# Supplementary Note: Sequence changes in a 63-residue minibinder against the flavin reductase subunit HsaB

Target, the reductase subunit HsaB of a flavin-dependent monooxygenase from Hyphomicrobiales (possibly one domain of it): MNMQTIDPDRFRSVMGAFPTGVAIVATECDGELFGVTINSLTSVSLEPCLLLFCTNEGSATGAAIRKRGLFSVNILGLHQSALSTRFTGTLKRRFDDLPIAFSADGLPLIQGTAAQLCCRVTTVHKAGDHDIILGEVFSGDEAACSPLVFHRGAFGSFQRA

Starting minibinder: MIKIELTKKQQKKYLRLRRKYREENPGKFKPGEVTLKILKDNPELGYGKSNKEAVEEILKKVL

Modelled complex:
């Protein structure tokens, strides 16, 4: 039986038609800070308040989040496209010169973002070459800054219709 | 939400202490208790005007 599939590069291209926000999911684990850029953030439920996101199966941040059981979601503002690149690049994923605060549970909260959420891991599902991580949201703040948008491989802004 | 604001030097100390306290007391602390213990043992981290209110809110949740 021949199963039709899509070429991964074609899949990535077609998915680019779907605009997303950009966020950094982050945690503290054993005195170290971890963070990774995602654009797969999804609201799942209101009772309880759940969200999800996806990380590559080899992600050090994903592993730290699973070990710690808590994470922050830092939704990037328009002026923060450099942070998106910083948390997806190959060298020195650093919080060292980044303005952050800490939650009551010691989670890093990136300053200047459009919104921040604190979450507890509820479920982790393996899905192909990624993990899906569900979290229950227990705290959140938002700011009046314009969000960073990602669309067709480029950063952009939101304009009201 | 509760936000604890630290200088870069204070952040290094805070993170070092989080590792130390958890290594020395594995499984002992509930969420937030490590932060409370660190701020209690190191008052210079908790006595800033913005952090005083955060410490008080953590105390309500932990104790």
């Amino acid at each position: 039986m021949n199963m039709q599939t899509i070429d991964p590069d074609r899949f990535r291209s077609v998915m680019g038609a779907f605009p997303t926000g950009v966020a950094i999911v982050a945690t503290e684990c054993d005195g170290e800070l971890f963070g990774v850029t995602i654009n797969s953030l999804t609201s799942v439920s209101l009772e309880p308040c759940l969200l999800l996101f996806c990380t590559n199966e080899g992600s050090a941040t994903g592993a730290a989040i699973r070990k710690r059981g808590l994470f922050s979601v830092n939704i990037l503002g328009l002026h923060q496209s450099a942070l998106s690149t910083r948390f997806t690049g190959t060298l020195k994923r650093r919080f060292d010169d980044l303005p952050i605060a800490f939650s009551a549970d010691g989670l890093p909260l990136i300053q200047g973002t459009a919104a921040q959420l604190c979450c507890r891991v509820t479920t982790v599902h393996k899905a192909g070459d990624h993990d899906i991580i569900l979290g229950e949201v227990f705290s959140g703040d938002e700011a009046a800054c314009s969000p960073l948008v990602f669309h067709r491989g480029a950063f952009g802004s939101f304009q009201r219709a | 939400m509760i936000k604890i604001e630290l200088t870069k030097k204070q952040q290094k100390k805070y993170l070092r202490l989080r590792r130390k306290y958890r290594e020395e007391n594995p499984g002992k602390f509930k969420p937030g208790e490590v932060t409370l213990k660190i701020l209690k043992d190191n008052p210079e981290l908790g006595y800033g005007k913005s952090n005083k209110e955060a410490v008080e809110e953590i105390l309500k949740k932990v104790l």

## The site

The target's surface here centers on a strand running through Ala101, Phe102 and Ser103, with Leu33 and Gly31 on one side and Leu109, Gln116 and Cys118 on another. Around this largely nonpolar core sit several acidic residues: Glu28, Asp30, Asp97, Asp105 and Asp141. The site therefore offers both greasy contact and negative charge.

The starting binder meets it mainly with its N-terminal segment and its first helix. The binder's Ile4 pairs backbone to backbone with the target's Phe102, its Leu15 rests against Gly31, Leu33 and Phe102, and its Lys3 and Arg18 form salt bridges with Asp141 and Glu28. Further along the binder, Gly32, Thr35 and Ile58 reach the target's Ala104 and Asp105.

Every structure and every verdict on binding below is computed from a modeled interface, not measured at the bench. Each round compares a changed binder with the template, meaning the best design so far.

## The N-terminal segment

Let's talk about Glu5→Tyr. It is predicted to help binding to the target, and it becomes part of the template. Residue 5 lies in the binder's N-terminal loop. As glutamate it makes only marginal contact with the target's Ala101; as tyrosine it rests squarely against that residue. A likely reason is that an aromatic ring offers nonpolar surface to the alanine, where a charged carboxylate offers little.

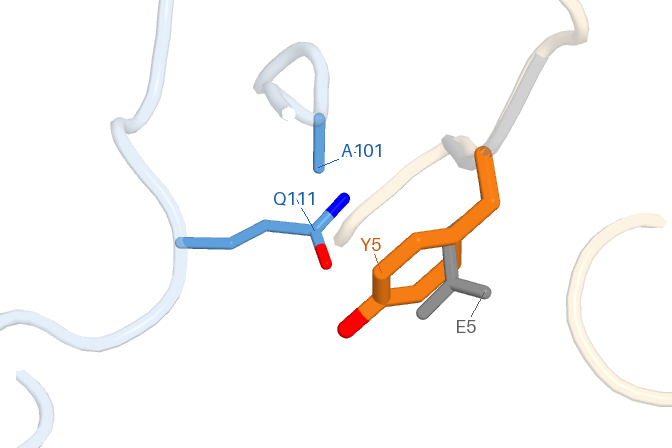
Glu5→Tyr beside the target's Ala101 and Gln111, with the old side chain in gray, the new one in orange and the target's residues in blue. These views use one predicted model apiece and draw its polar contacts as dashes; some don't hold up in repeat predictions, and the text doesn't count them.

On the matter of Lys3→Phe, predicted binding suffers, and by a large margin; the template keeps its lysine. Lys3 touches the target's Leu109, hydrogen-bonds to Gln116 and forms a salt bridge with Asp141. Phenylalanine still touches Leu109 and Gln116 and adds Ala101, but it cannot pair with the acid. The neighboring Met1 also loses its backbone hydrogen bond to Asp141, and Lys8 its contact with Asp97. The extra nonpolar contact probably does not repay the lost charge pairing.

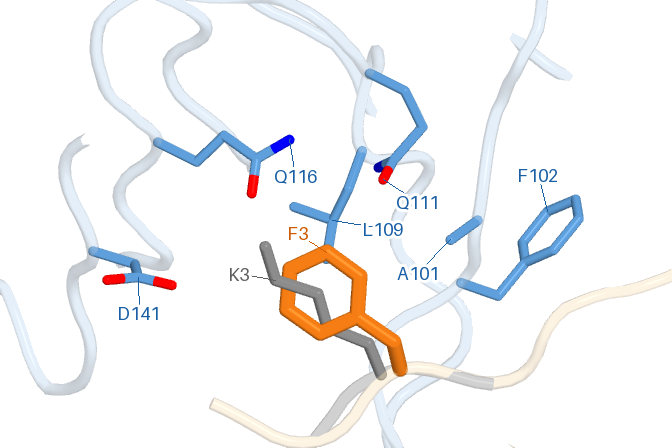
Lys3→Phe among the target's Ala101, Phe102, Leu109, Gln111, Gln116 and Asp141.

Here Lys3→Ile + Leu15→Met + Arg18→Tyr + Arg22→Lys lowers predicted binding by a large margin, so none of the four is carried forward. In the template, Lys3 pairs with the target's Asp141, Leu15 fills in against Gly31, Leu33 and Phe102, and Arg18 forms a salt bridge with Glu28 while its side chain hydrogen-bonds to the backbone of Asp105. Arg22 only grazes Asp30. The changed binder has no placement reliable enough to read new contacts from. Two of the changes remove positive charges that face acids, which may contribute, but the round cannot separate the four.

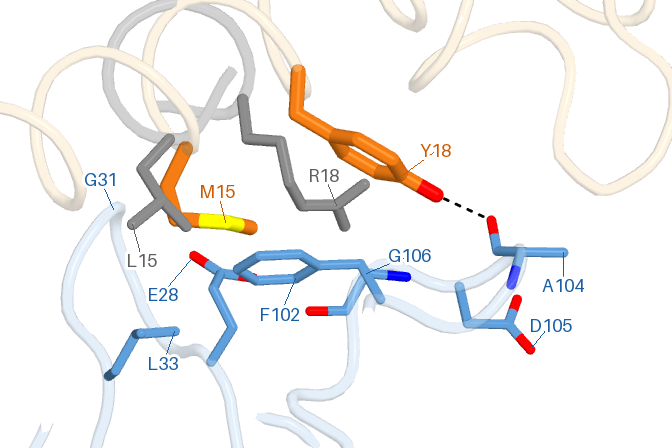
Leu15→Met and Arg18→Tyr near the target's Glu28, Gly31, Leu33, Phe102, Ala104, Asp105 and Gly106.

Our model estimates that Tyr5→Met diminishes binding, a plain loss, and the template keeps Tyr5. Both side chains rest on the target's Ala101, and with methionine present the binder's Lys8 even gains a hydrogen bond to the backbone of Asp96. The listed contacts therefore do not account for the drop. One possibility is that a flexible methionine covers the alanine less well than a flat, rigid ring does.

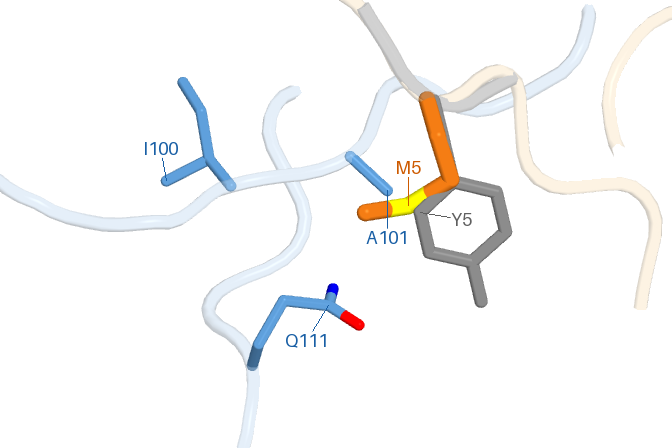
Tyr5→Met beside the target's Ile100, Ala101 and Gln111.

## The turn after the first helix, and the helix faces

Curator note — with Gly32→His in place, the binder is predicted to bind the target about the same, and the template stays as it is. Gly32 sits in the loop after the first helix, where its backbone hydrogen-bonds to the target's Asp105. Histidine keeps that bond and adds contact with Ala104. Nearby, the binder's Pro31 reaches the target's Leu70, while Tyr14 lets go of Gly106. Because the key bond comes from the binder's backbone, it is reasonable that a new side chain leaves it intact.

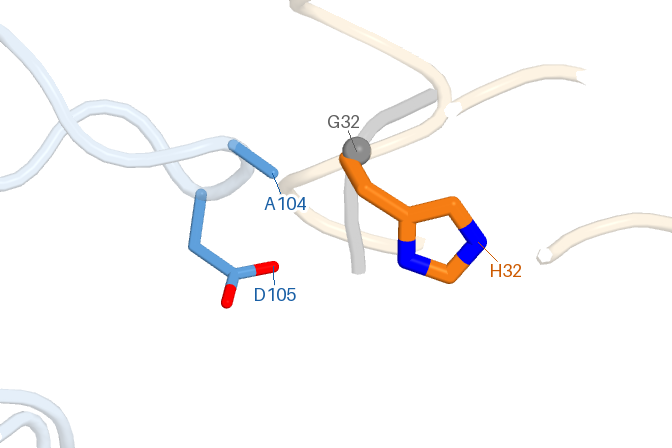
Gly32→His beside the target's Ala104 and Asp105.

Let's talk about Gln11→Ala + Arg22→Lys + Glu24→Lys + Leu59→Lys. Together they are predicted to help binding to the target, and all four enter the template. Gln11, on the first helix, touches the target's Ile100 and Phe102; the smaller alanine keeps only Phe102. At position 22, where arginine barely reaches the target's Asp30, lysine forms a salt bridge with it. Positions 24 and 59 have no steady contact with the target before or after, and Lys8 loses its packing against Asp97. The new charge pair at Asp30 is a plausible contributor, but nothing here shows which of the four matters.

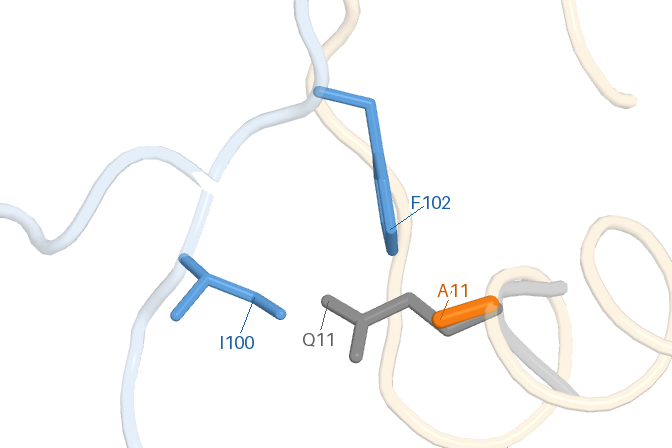
Gln11→Ala beside the target's Ile100 and Phe102.

On the matter of Glu57→Lys, predicted binding is essentially unaffected, and the template keeps its glutamate. Residue 57 lies on the binder's third helix, one step before Ile58, which does touch the target's Ala104. Neither glutamate nor lysine at position 57 makes a steady contact with the target. Even a reversal of charge probably counts for little this far from a partner.

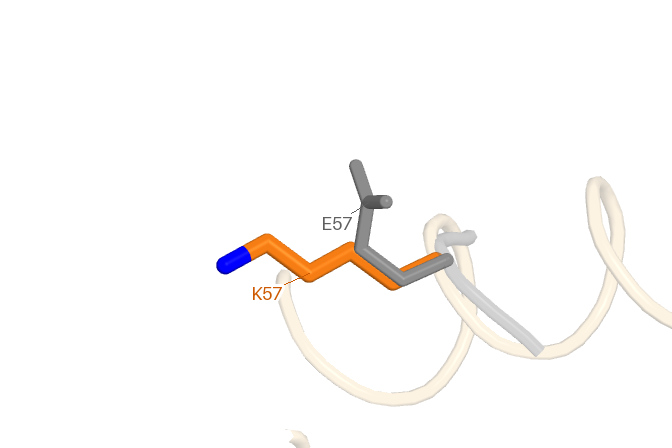
Glu57→Lys on the binder's third helix, with no target residue close enough to be drawn.

## The middle of the first helix

Here Leu15→Ala lowers predicted binding by a large margin, and Leu15 stays. The leucine touches the target's Gly31, Leu33 and Phe102. Alanine gives up all three and meets Asp96 instead, and the whole binder shifts on the surface. Leu6 and Lys12 pick up new backbone pairings with the target's Ile100 and Asp96, yet Lys8 loses its salt bridge with Asp97, Ile2 its contact with Ala104 and Met1 its contact with Leu117. Alanine is probably too small to fill the nonpolar spot that leucine occupies.

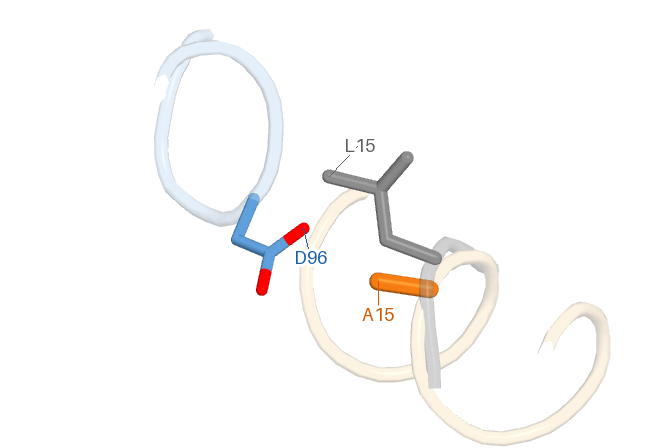
Leu15→Ala near the target's Asp96, with the old binder laid onto the new pose.

Our model estimates that Met1→Tyr + Ile2→Val + Lys3→Ala + Arg18→Ile diminishes binding strongly, and the template is unchanged. Met1 covers a broad patch of the target from Leu109 to Asp141 and hydrogen-bonds to Asp141 through its backbone. Ile2 touches Ala104, Lys3 pairs with Asp141, and Arg18 pairs with Glu28. No trustworthy placement emerges for the new side chains. Losing positive charge at both 3 and 18, opposite acids, is a reasonable suspect, though the four changes remain entangled.

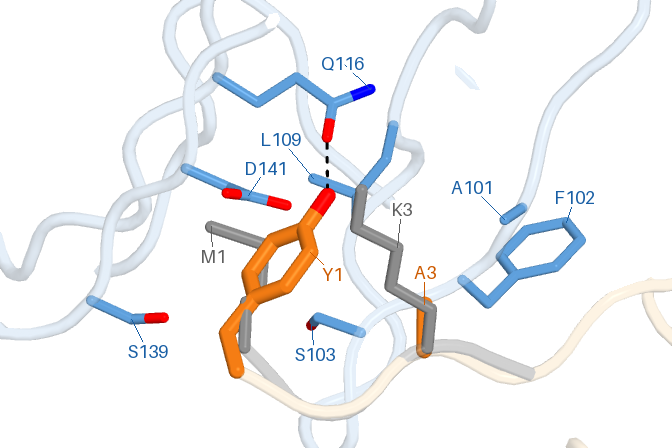
Met1→Tyr and Lys3→Ala near the target's Ala101, Phe102, Ser103, Leu109, Gln116, Ser139 and Asp141.

Curator note — with Leu15→Trp in place, the binder is predicted to bind the target far worse, so leucine remains. Tryptophan still touches the target's Leu33 and Phe102 and adds Glu28, but loses Gly31. The binder shifts again: Arg18 loses its salt bridge with Glu28, Lys8 its salt bridge with Asp97, and Ile2 its contact with Ala104. The side chain is nonpolar enough for the spot, so the likelier problem is its bulk, which seems to cost the binder contacts elsewhere.

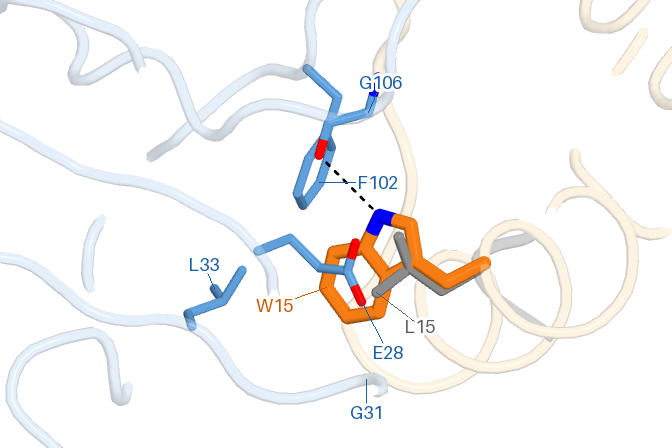
Leu15→Trp near the target's Glu28, Gly31, Leu33, Phe102 and Gly106, with the old binder laid onto the new pose.

## The strand pairing and the charged helix face

Let's talk about Ile4→Phe. It is not predicted to change binding to the target appreciably, and the template keeps isoleucine. The binder's residue 4 pairs backbone to backbone with the target's Phe102, and that pairing survives. The phenylalanine ring also touches Phe102 and Ser103, contacts that bring no predicted gain. One large nonpolar side chain seems to serve here about as well as another.

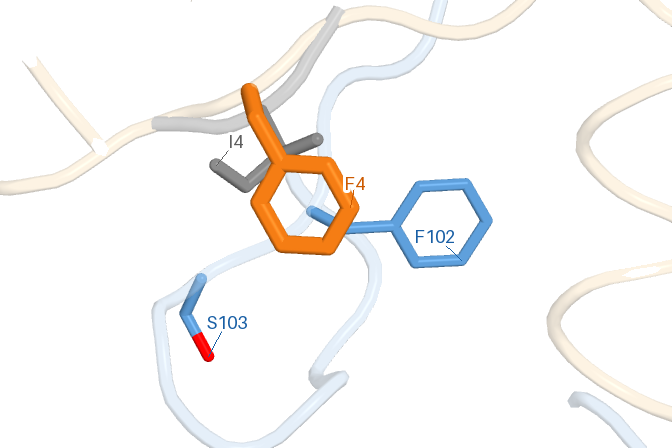
Ile4→Phe beside the target's Phe102 and Ser103.

On the matter of Ala11→Lys + Tyr14→Lys + Arg19→Lys + Lys22→Met, predicted binding suffers by a large margin, and all four are dropped. In the template, Ala11 and Tyr14 rest on the target's Phe102, Tyr14 also touches Gly106, Arg19 lies against Asp30 and Lys22 forms a salt bridge with Asp30. The changed binder has no dependable placement. Two lysines facing Phe102 and an uncharged methionine facing Asp30 both look like poor matches, but the round does not say which change does the damage.

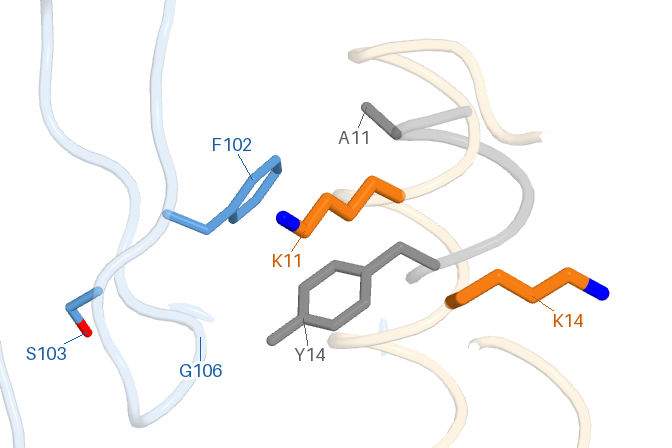
Ala11→Lys and Tyr14→Lys near the target's Phe102, Ser103 and Gly106, with the variant laid onto the earlier design's pose.

Here Met1→Val + Arg19→His + Gly32→Tyr + Thr35→Gln lowers predicted binding, again by a large margin, and the template stands. Met1 covers the patch around the target's Leu109 and Cys118, Arg19 lies against Asp30, Gly32 offers its backbone to Asp105, and the side chain of Thr35 hydrogen-bonds to the backbone of Ala104. How the replacements sit cannot be read with confidence. Valine is shorter than methionine and may cover less of that patch, but the changes at 19, 32 and 35 are equally open to blame.

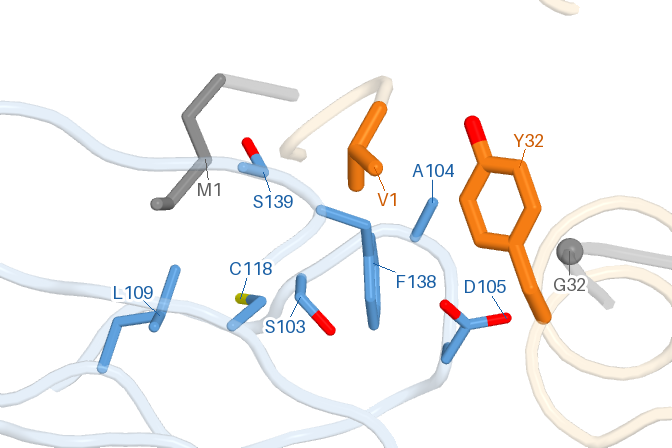
Met1→Val and Gly32→Tyr near the target's Ser103, Ala104, Asp105, Leu109, Cys118, Phe138 and Ser139, with the variant laid onto the earlier design's pose.

Our model estimates that Ile4→Gln diminishes binding strongly, and isoleucine is kept. This is a single change at the residue whose backbone pairs with the target's Phe102, and with glutamine there the model no longer gives a placement worth trusting. Phenylalanine at the same position leaves predicted binding level, so polarity is the likelier fault: an amide side chain is poorly suited to lying beside Phe102.

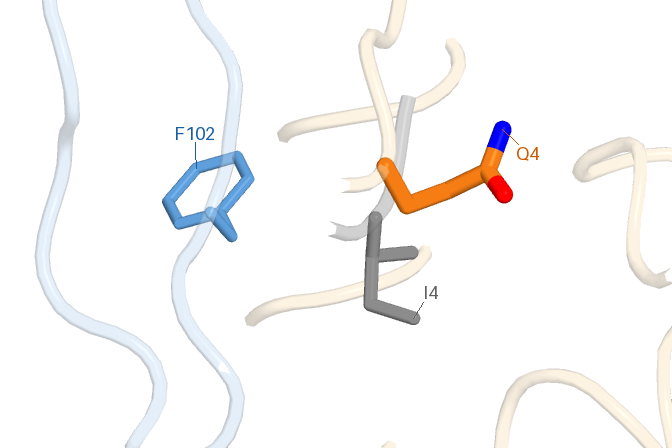
Ile4→Gln beside the target's Phe102.

Curator note — with Arg18→Lys in place, the binder is predicted to bind the target far worse, and Arg18 stays. Lysine keeps the positive charge, the salt bridge with the target's Glu28 and the side-chain hydrogen bond to the backbone of Asp105; like arginine, it also sits near the like-charged Arg68. What disappears is contact with Gly106. That seems a small loss for so large a drop, and the contacts do not really explain it. Arginine's larger head group may matter in ways they do not capture.

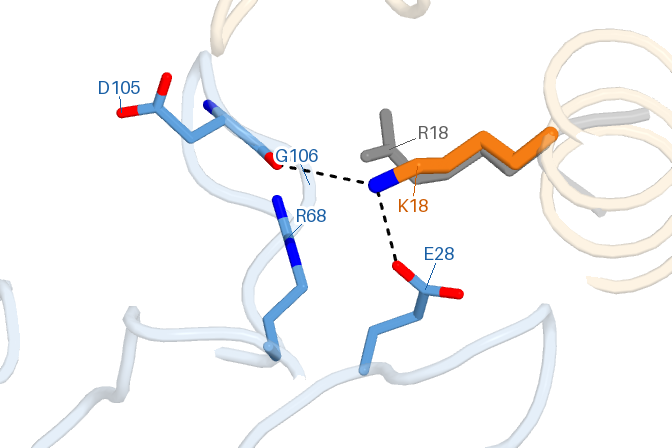
Arg18→Lys near the target's Glu28, Arg68, Asp105 and Gly106.

Let's talk about Ile4→Val + Tyr14→Phe + Leu15→Ile + Pro31→Arg. Together they are predicted to hurt binding to the target badly, and none is kept. Val4 preserves the backbone pairing with the target's Phe102, and Ile15 touches the same three residues as leucine. Phe14 loses Gly106. Arg31 gains a salt bridge with Asp105 and contact with Phe138, but Gly32 next door loses its backbone hydrogen bond to that same Asp105, and Met1 loses Leu117. The new charge pair evidently does not make up for the rest, and the cause cannot be pinned to one change.

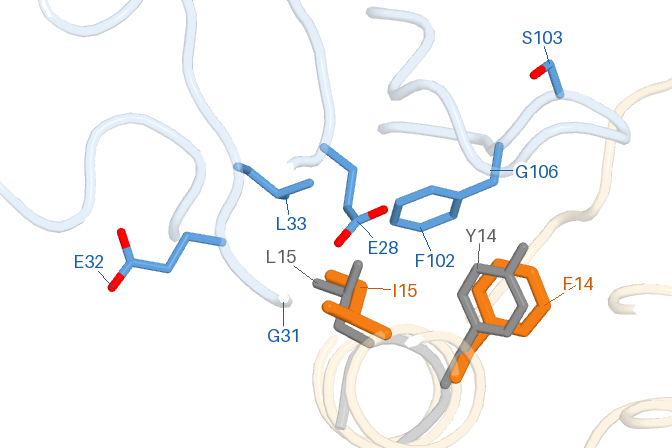
Leu15→Ile and Tyr14→Phe near the target's Glu28, Gly31, Glu32, Leu33, Phe102, Ser103 and Gly106.

On the matter of Tyr5→Arg + Lys8→Glu + Tyr14→Arg + Arg18→Tyr, predicted binding suffers by a large margin, and the template is unchanged. Tyr5 rests on the target's Ala101, Lys8 forms a salt bridge with Asp97, Tyr14 touches Phe102 and Gly106, and Arg18 pairs with Glu28. The variant has no reliable placement. Glutamate at 8 would set negative charge against the negative Asp97, a likely source of strain, although the other three changes disturb the interface as well.

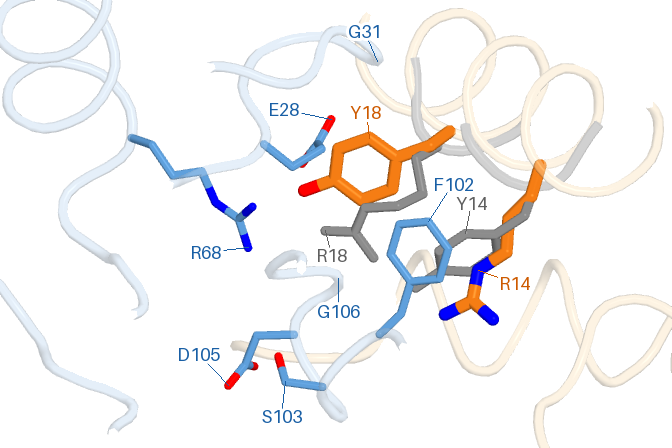
Arg18→Tyr and Tyr14→Arg near the target's Glu28, Gly31, Arg68, Phe102, Ser103, Asp105 and Gly106, with the variant laid onto the earlier design's pose.

## A loop away from the target

Here Tyr47→Glu raises predicted binding, a plain gain, and it joins the template. Residue 47 lies in a binder loop that has no steady contact with the target, either as tyrosine or as glutamate. No listed contact elsewhere changes, so the contacts offer no explanation for the improvement.

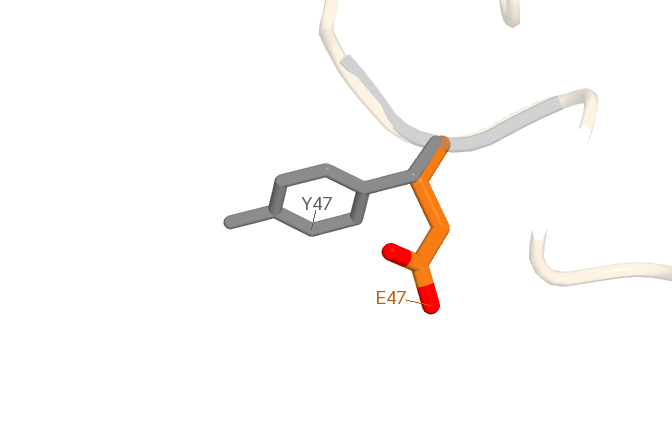
Tyr47→Glu in a binder loop, with no target residue close enough to be drawn.

## The finished interface

The best design combines Glu5→Tyr, Gln11→Ala, Arg22→Lys, Glu24→Lys, Tyr47→Glu and Leu59→Lys, and is predicted to bind far better than the starting binder.

Final minibinder: MIKIYLTKKQAKKYLRLRRKYKEKNPGKFKPGEVTLKILKDNPELGEGKSNKEAVEEIKKKVL

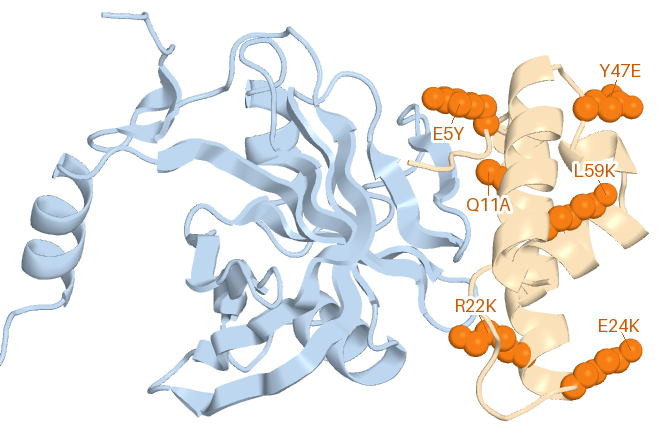
The whole final complex, with the target in pale blue, the binder in pale orange and the side chains that differ from the start as orange spheres.

## What this target wants from a binder

The predictions favor a nonpolar N-terminal segment and first helix laid against the target's Phe102, with positive charges placed opposite the surrounding acids.

The clearest lessons come from single changes. Position 15 favors leucine: alanine and tryptophan each cost a great deal, while isoleucine and methionine appear only in losing combinations. Position 18 favors arginine, and even lysine falls far short. Position 3 favors lysine, which pairs with the target's Asp141, over phenylalanine. Position 4 accepts isoleucine or phenylalanine but not glutamine, and position 5 favors tyrosine over both glutamate and methionine against Ala101.

Other preferences are less certain. Met1, Lys8, Tyr14, Arg19 and Thr35 all touch the target, but changes to them are tried only in groups, so their individual worth is unproven. Alanine at 11 and lysine at 22 belong to a favorable group, and neither is credited alone. Position 32 tolerates histidine, apparently because its contribution comes from the backbone.

Away from the contacts, position 57 seems indifferent to charge, while glutamate at 47 helps for reasons the interface does not show. The predictions advise against removing positive charge opposite the target's acids, putting a polar side chain at position 4, or resizing the leucine at position 15.